The target was subunit 31 of Mediator, the complex that helps regulate transcription by RNA polymerase II, from a yeast of the family Debaryomycetaceae. Its site was a mostly helical surface where aliphatic and aromatic side chains mingled with polar and charged ones.

Target sequence: MAEVDNNNNNNNGCSSNNISPEKHQEQTQYEKLITSLPSRWEIELEFVQSLSNIPYVNYLAQNNYLQDTRFINYLKYLEYWTKPEYSKFLVYPNCLHILKLLQSEKFRKDIVKPEVMNVLMNDMVKLWQE

The starting design was a 75-residue minibinder: FREKLRKAAKKAAANGNGKLSADEIEELMKALEEDPDATEREMLLFVQIVKKNSGNEMLYQIALPIYVYKRFARQ

Here is the predicted structure of the unmutated complex.
């Protein structure tokens, strides 16, 4: 005699309750651009990886970005990409080596020199292979 | 800067694959550098427009430090 309630109750309350109806308002294209802005994290990911482009770093030095203390503080802030939970997303992890070098005033002054630029590009190939 | 940004955004949006000319991008960059009042959302829109609509990776890389510099100049 089965008096068990036939209750397959999988009450998994999905508290992730973000059921937003997708409302496409055909308003202006300007509004679509504004709603699709990149996140700050995406911009930082792209910028930190651009530091692996040594000619770009030379451009930063020649255009005085590496003389501005506020820009240098931002480079220090970006060192959080060194933590394993962030660095796993990097396609070009050699950028972290360059980021560390950029914390040095000597390196910031030296990178404008083509011979230093060339040596650095060769060293990055060796480091990657090793 | 705001007027030029709005025009650039409309051109970029209308074109789905639209490319701003190098001259248009340089004009926008100069306007941003000279504008003390650009908001963070406007600066993000600038970066997105250049990235998606310049067709030139170097111009996008030049736009990034302008964004960074303006953001931190304001604290």
């Amino acid at each position: 005699m089965a008096e068990v309630d036939n209750n397959n109750n999988n009450n998994n309350g999905c508290s992730s309750n973000n059921i937003s109806p997708e409302k496409h308002q055909e308003q202006t294209q300007y509004e679509k651009l504004i709603t699709s802005l990149p996140s700050r994290w995406e911009i930082e990911l792209e910028f930190v990886q651009s530091l692996s482009n040594i000619p770009y770093v030379n451009y930063l030095a020649q255009n005085n970005y590496l003389q501005d203390t506020r820009f240098i503080n931002y480079l220090k802030y970006l060192e959080y990409w060194t933590k394993p939970e962030y660095s796993k997303f990097l396609v070009y992890p050699n950028c972290l080596h360059i980021l560390k070098l950029l914390q040095s005033e000597k390196f910031r002054k030296d990178i404008v020199k083509p011979e230093v630029m060339n040596v650095l590009m060769n060293d990055m190939v060796k480091l990657w292979q090793e | 800067f705001r007027e030029k940004l709005r025009k650039a955004a409309k051109k970029a949006a209308a074109n789905g694959n639209g490319k701003l000319s190098a001259d248009e991008i340089e004009e926008l960059m100069k306007a941003l550098e000279e504008d003390p009042d650009a908001t963070e959302r406007e600066m993000l829109l600038f970066v997105q427009i250049v990235k998606k609509n310049s067709g030139n990776e170097m111009l996008y890389q030049i736009a990034l430090p302008i964004y960074v510099y303006k953001r931190f100049a304001r604290q």

Every structure and outcome below was a computed prediction, and none was tested in the laboratory.

With phenylalanine in place of the binder's Leu45, alanine in place of Arg71 and leucine in place of Phe72, predicted affinity moved downward. Neither this mutant nor the starting design could be placed reliably on the target, so contacts offered no explanation. The start remained the running best.

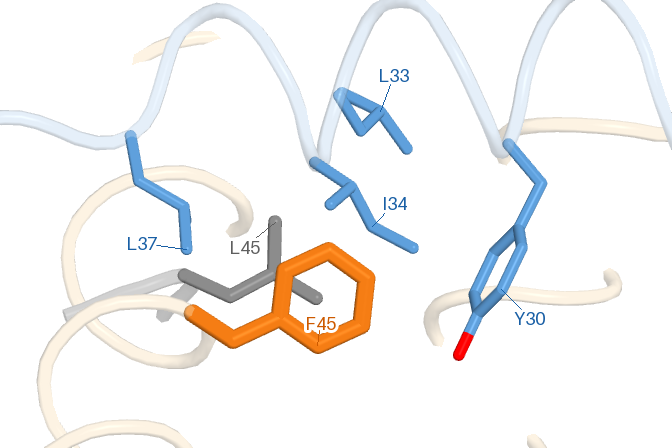
Phenylalanine in place of Leu45 near target Tyr30, Leu33, Ile34 and Leu37, with the old side chain gray, the new one orange and the target's residues blue. Only one of the repeated predictions is pictured each time, with dashes for its possible hydrogen bonds; the description keeps to bonds found in a majority of the models.

Where glycine stood in place of Pro65, in the binder's fourth helix, predicted affinity climbed sharply. A credible pose appeared, with Gly65 just grazing target Phe47, Tyr56 and Tyr65. Proline lacks the backbone NH that a helix needs for hydrogen bonding, so its removal may have let this helix settle, while tiny glycine left room for the target's rings. This mutant became the running best.

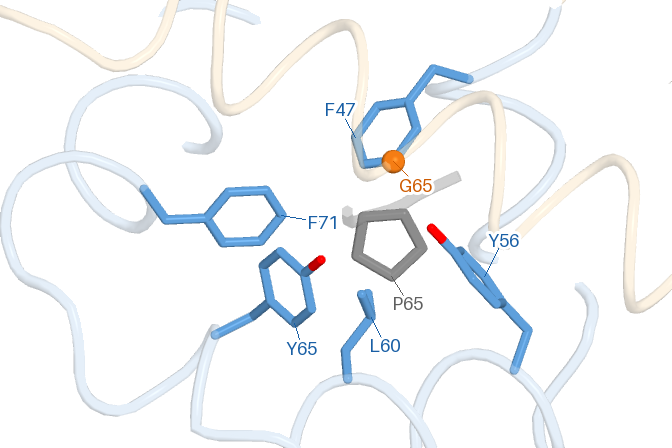
Glycine in place of Pro65, with target Phe47, Tyr56, Leu60, Tyr65 and Phe71.

The mutant with tyrosine in place of Ala73 had far lower predicted affinity. Both side chains rested against target Arg70, and binder Gln48 gained contact with target Leu37. These contacts did not explain the drop, though the long, rigid ring may have fitted poorly. The edit was discarded.

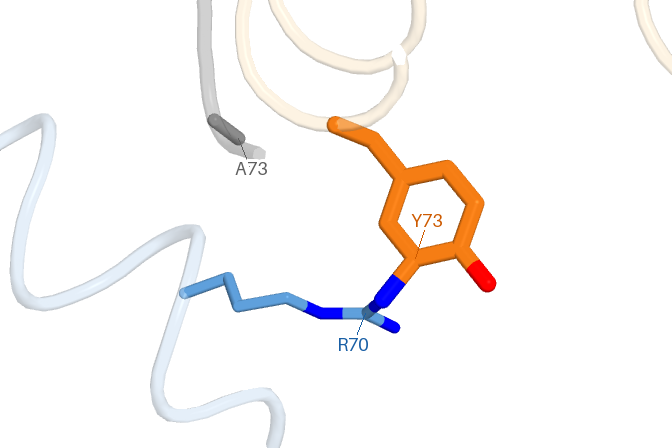
Tyrosine in place of Ala73 beside target Arg70, with the old binder overlaid on the new pose.

As for lysine in place of Arg41, tryptophan in place of Tyr60 and alanine in place of Arg74, the binder was predicted to bind about as well as before. Lys41 had only slight contact with target Leu37, and Trp60 still lay against target Glu46 but lacked tyrosine's hydrogen bond, which therefore seemed dispensable. The running best stayed unchanged.

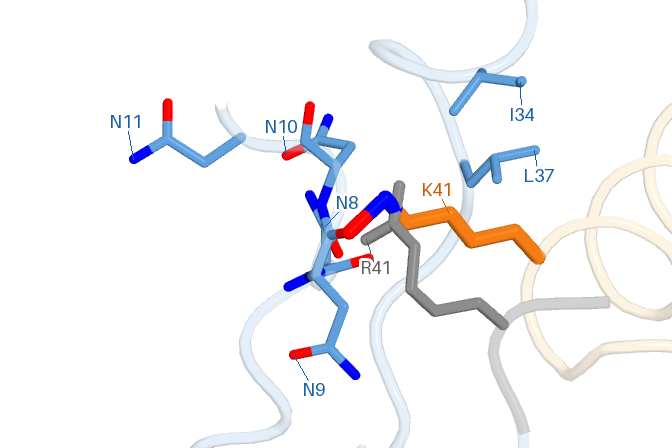
Lysine in place of Arg41, with target Ile34, Leu37 and Asn8 to Asn11.

With tyrosine in place of Asn53, histidine in place of Gln61 and methionine in place of Ile62, modelled affinity moved upward. Binder Tyr53 reached target Leu33, where asparagine had made no lasting contact. His61 retained glutamine's contacts with target Ser50, Asn53 and Tyr56, hydrogen bonds included, and Met62 lay against target Tyr56 and Tyr59 as isoleucine had. The added nonpolar contact was a plausible cause, but no edit was tested alone. All three were carried forward.

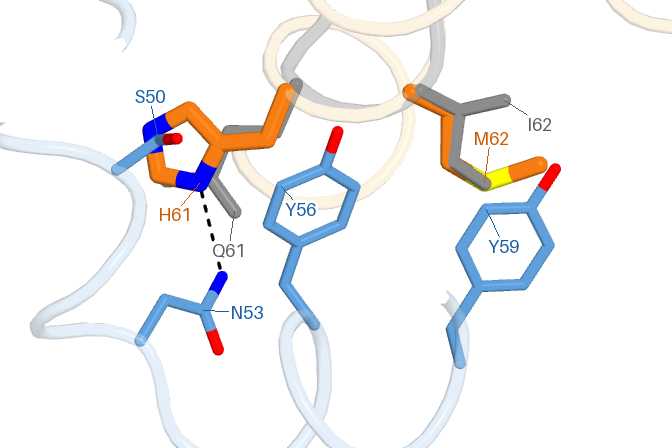
Histidine in place of Gln61 and methionine in place of Ile62, with target Ser50, Asn53, Tyr56 and Tyr59.

Where the binder took leucine in place of Gln48, isoleucine in place of both Val68 and Ala73, and glutamine in place of Arg74, predicted affinity climbed. Leu48, in the third helix, gave up hydrogen bonds to target Ser36 and nestled against Leu33 and Leu37. Ile68 extended its reach to target Ile43, and Ile73 to target Tyr74, while backbone hydrogen bonds from positions 73 and 74 to target Arg70 disappeared. Together, the edits suggested that covering nonpolar surface outweighed those polar links. This became the running best.

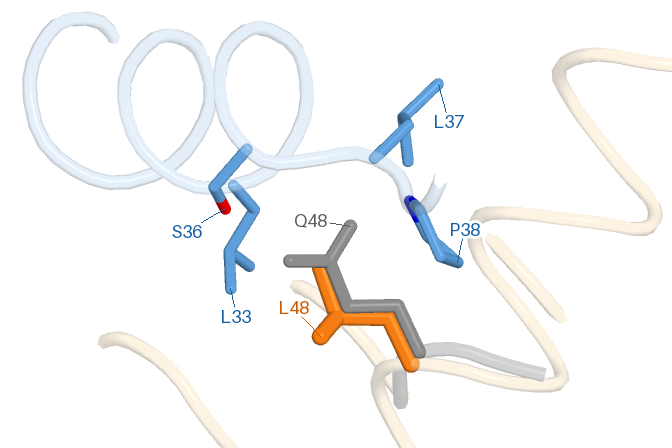
Leucine in place of Gln48, with target Leu33, Ser36, Leu37 and Pro38.

The mutant with arginine in place of both Lys10 and Lys19, and isoleucine in place of Arg71, had lower predicted affinity. None of these positions touched the target consistently, before or after, although binder Tyr60 no longer rested on target Glu46. The cause was unclear, and the edits were dropped.

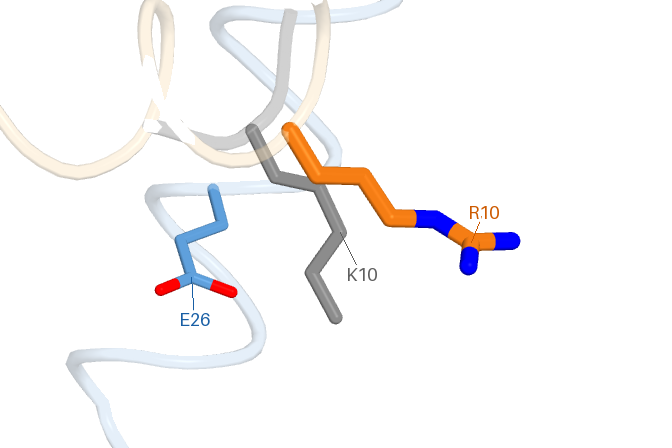
Arginine in place of Lys10, with target Glu26.

As for arginine in place of Lys10 alone, expected binding was about as good as before. This first-helix position kept its positive charge and stayed out of the interface, so it probably had not caused the preceding decline. It was not adopted.

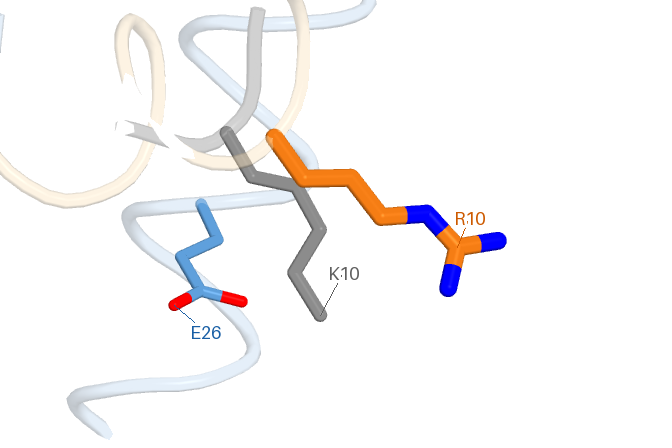
Arginine in place of Lys10 as a single edit, with target Glu26.

With glutamine in place of His61, arginine in place of Met62 and alanine in place of Ile73, predicted affinity moved downward. Gln61 reproduced histidine's contacts, but Arg62 lost target Tyr56 and Ala73 fell short of target Tyr74. Binder Arg71 also came near target Arg40, another positive charge. Thinner coverage of the aromatic rings may have contributed, and the running best stood.

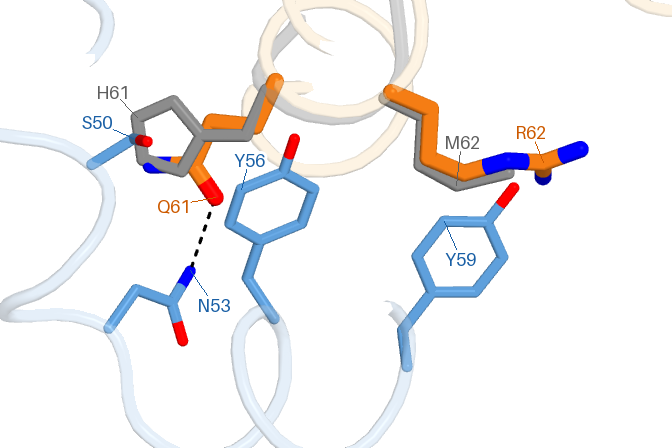
Glutamine in place of His61 and arginine in place of Met62, with target Ser50, Asn53, Tyr56 and Tyr59.

Where isoleucine in place of Arg71 was the only edit, computed affinity slipped. Ile71 brushed target Arg40, and binder Glu40 gained a salt bridge to that residue, so contacts did not account for the loss. Arginine favors a helix more than isoleucine does and may have supported the binder's fold. The edit was rejected, and it could also explain the decline seen when it accompanied the two lysine edits.

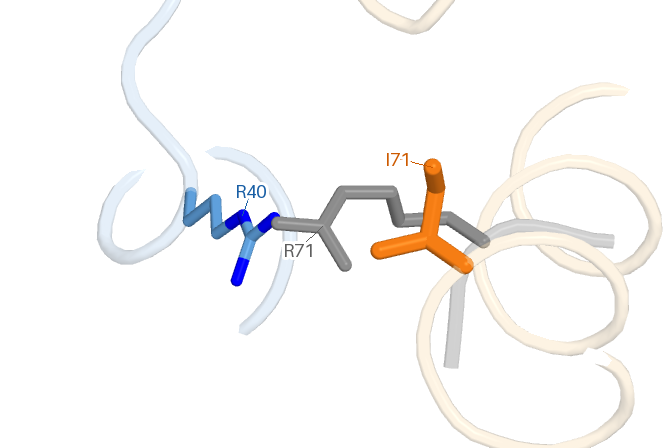
Isoleucine in place of Arg71, with target Arg40.

The mutant with threonine in place of Met58, arginine in place of His61 and serine in place of Ile73 had far lower predicted affinity. Thr58 lost methionine's hold on target Pro55, Tyr56 and Tyr59, Arg61 lacked the hydrogen bond to target Asn53, and Ser73 kept only a faint touch on target Arg70. Short polar side chains probably left nonpolar surface uncovered at both ends of the helix. Nothing was kept.

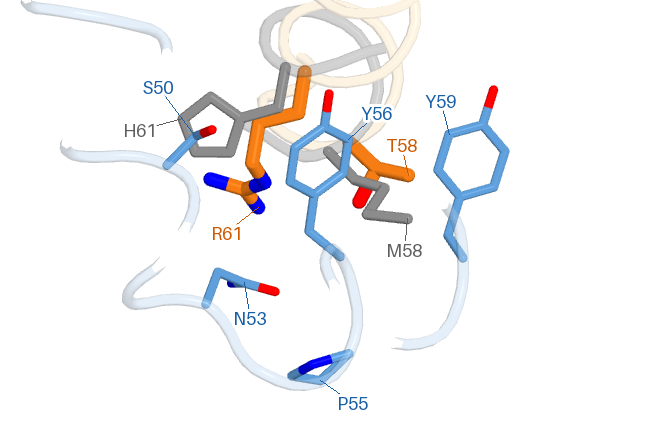
Arginine in place of His61 and threonine in place of Met58, with target Ser50, Asn53, Pro55, Tyr56 and Tyr59.

As for leucine in place of Ala12, the binder was predicted to bind much as before. Neither side chain engaged the target from this spot in the first helix, so the extra bulk apparently had nothing to cover. Alanine stayed.

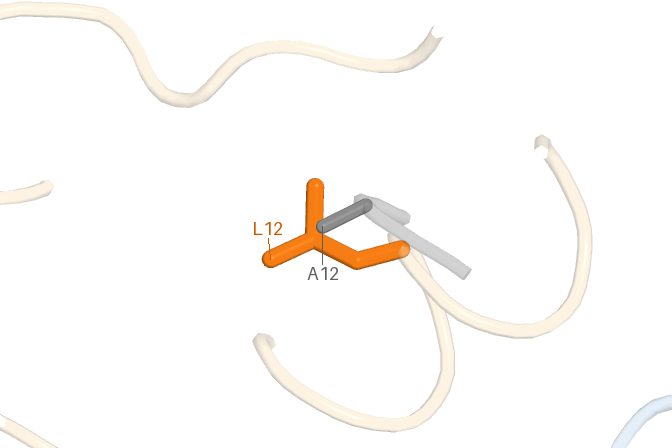
Leucine in place of Ala12, with no target residue close enough to draw.

With arginine in place of Glu33, in the second helix, predicted affinity scarcely moved. A glancing contact with target Tyr65 gave way to a hydrogen bond with target Tyr59, while binder Ile68 lost target Ile43. The new bond brought no evident net benefit, and the edit was left behind.

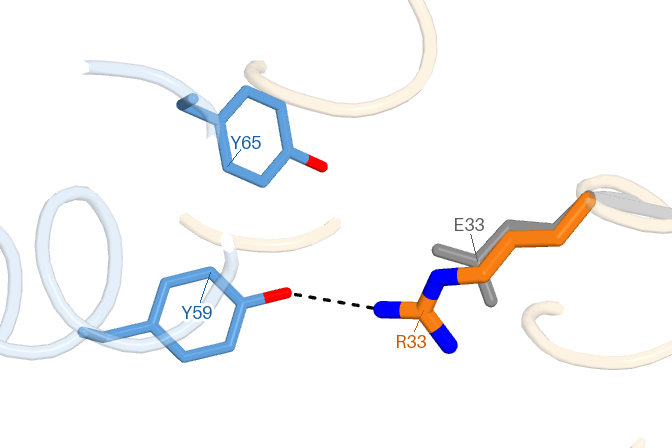
Arginine in place of Glu33, with target Tyr59 and Tyr65.

Where the binder took arginine in place of both Lys10 and Lys19, and leucine in place of Phe46, modelled affinity was preserved. Arg10 skimmed target Tyr30, and the other two positions stayed clear of the interface, which probably explained their tolerance. The running best was unchanged.

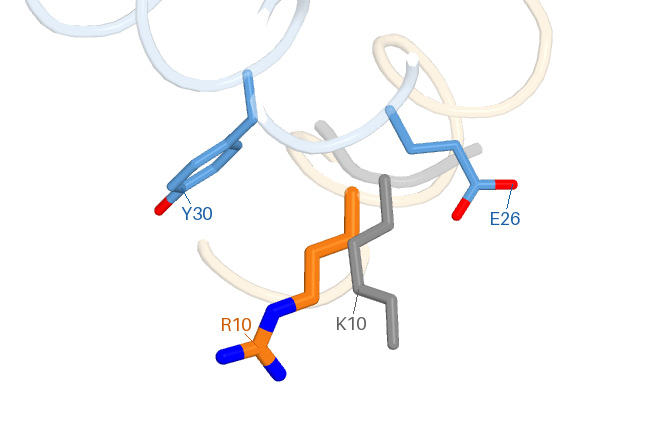
Arginine in place of Lys10, with target Glu26 and Tyr30.

The mutant with isoleucine in place of both Ala9 and Met58, leucine in place of Arg41 and lysine in place of Leu64 had far lower predicted affinity and no dependable pose. All four original residues had touched the target, Leu64 lying against its Ile43, Glu46 and Phe47. Burying a charge there could have been costly even with glutamate nearby, though the blame could not be assigned to one edit. All were discarded.

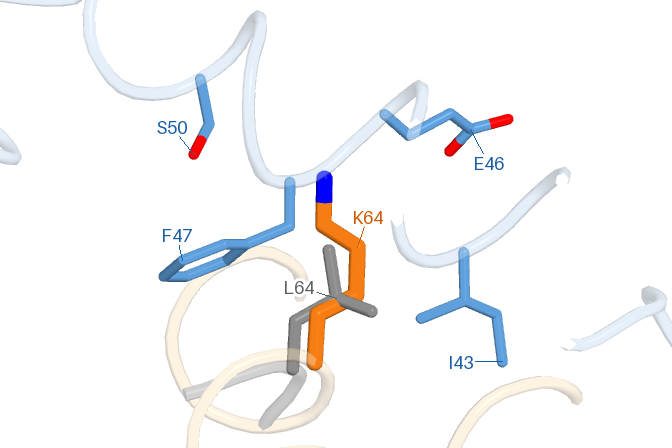
Lysine in place of Leu64, with target Ile43, Glu46, Phe47 and Ser50.

As for glutamate in place of Lys51 and leucine in place of both Tyr69 and Phe72, expected binding was about the same. Glu51 made no lasting contact. Leu69 lost hydrogen bonds to target Asp68 and Arg70 but touched its Tyr65 and Phe71, while Leu72 took over contact with target Phe71 and Tyr74 from binder Ile73. Rearranged nonpolar contacts seemed to compensate, but the edits were not adopted.

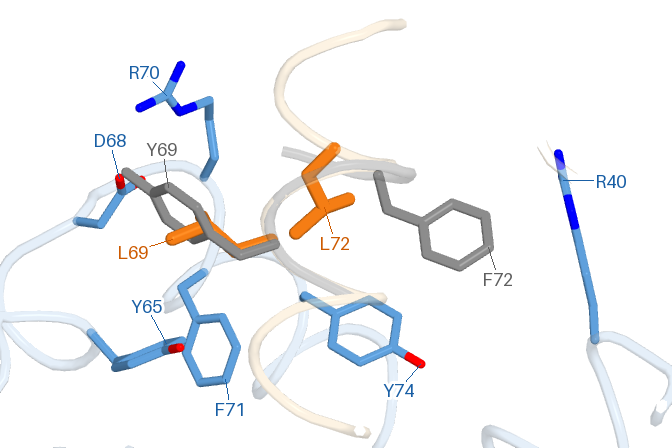
Leucine in place of both Tyr69 and Phe72, with target Arg40, Tyr65, Asp68, Arg70, Phe71 and Tyr74.

With serine in place of Glu33, proline in place of Glu57, tryptophan in place of Leu64 and leucine in place of Ile66, predicted affinity moved steeply downward. Trp64 reached target Pro38 but lost Phe47, and the binder's third helix shed contacts with target Leu33 and Leu37. The other edited positions had made only marginal contact. The large ring may have displaced the binder, or proline may have disturbed the fourth helix. The running best stood.

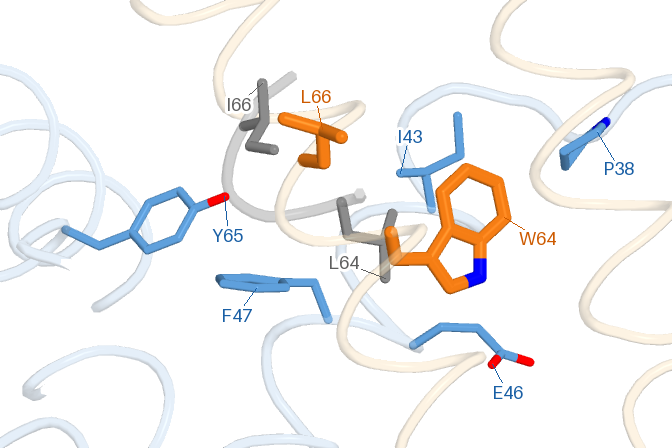
Tryptophan in place of Leu64 and leucine in place of Ile66, with target Pro38, Ile43, Glu46, Phe47 and Tyr65.

Where the binder took glutamate in place of both Ala13 and Phe72, tryptophan in place of Glu33 and histidine in place of Leu45, computed affinity fell heavily. His45 lost target Ile34 and only grazed Leu33 and Leu37, while binder Ala9 and Leu48 let go of target Tyr30 and Leu37, respectively. Trp33 gained firmer contact with target Tyr65 and Glu72 formed a salt bridge with target Arg40, but these apparently could not offset the loosened nonpolar patch. The edits were dropped.

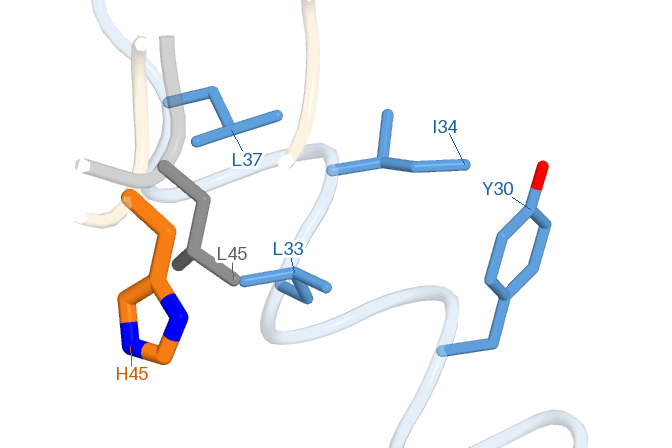
Histidine in place of Leu45, with target Tyr30, Leu33, Ile34 and Leu37.

The overall best was the sixth mutant, predicted to bind far better than the start and with a well-defined interface. It carried Leu48, Tyr53, His61, Met62, Gly65, Ile68, Ile73 and Gln74.

Its sequence was: FREKLRKAAKKAAANGNGKLSADEIEELMKALEEDPDATEREMLLFVLIVKKYSGNEMLYHMALGIYIYKRFIQQ

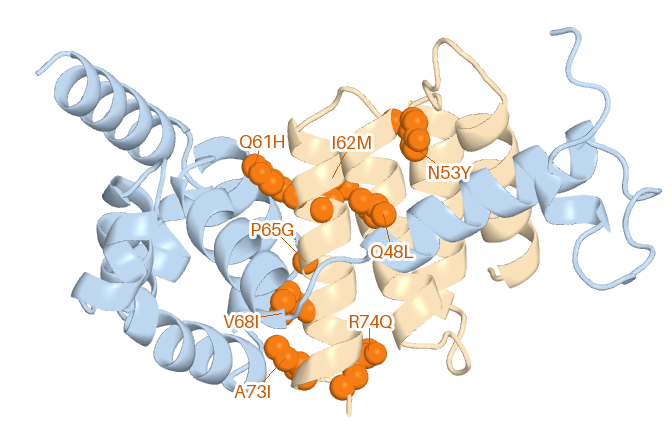
The whole final complex, with the target pale blue, the binder pale orange and side chains that differ from the start as orange spheres.

The predictions favored a largely nonpolar face built from two binder helices. On the third, Leu44, Leu45, Leu48 and Tyr53 covered the target patch around Leu33, Ile34 and Leu37. On the fourth, flexible methionines at 58 and 62 suited target Tyr56 and Tyr59, and histidine or glutamine at 61 hydrogen-bonded to target Asn53. Medium-sized aliphatic side chains at 64 and 68 fitted target Ile43 and Phe47, as isoleucine at 73 fitted target Phe71 and Tyr74. Positions 69 and 72 accepted leucines as well as aromatic rings.

Single edits favored glycine over proline at binder position 65, and argued against isoleucine at 71 and tyrosine at 73. Less certainly, since they came in groups, the predictions disfavored polar or charged replacements at 45, 58, 62 and 73, and lysine or tryptophan at 64. An added hydrogen bond or salt bridge was not enough to raise predicted affinity, and the models leaned toward keeping the target's nonpolar surface snugly covered.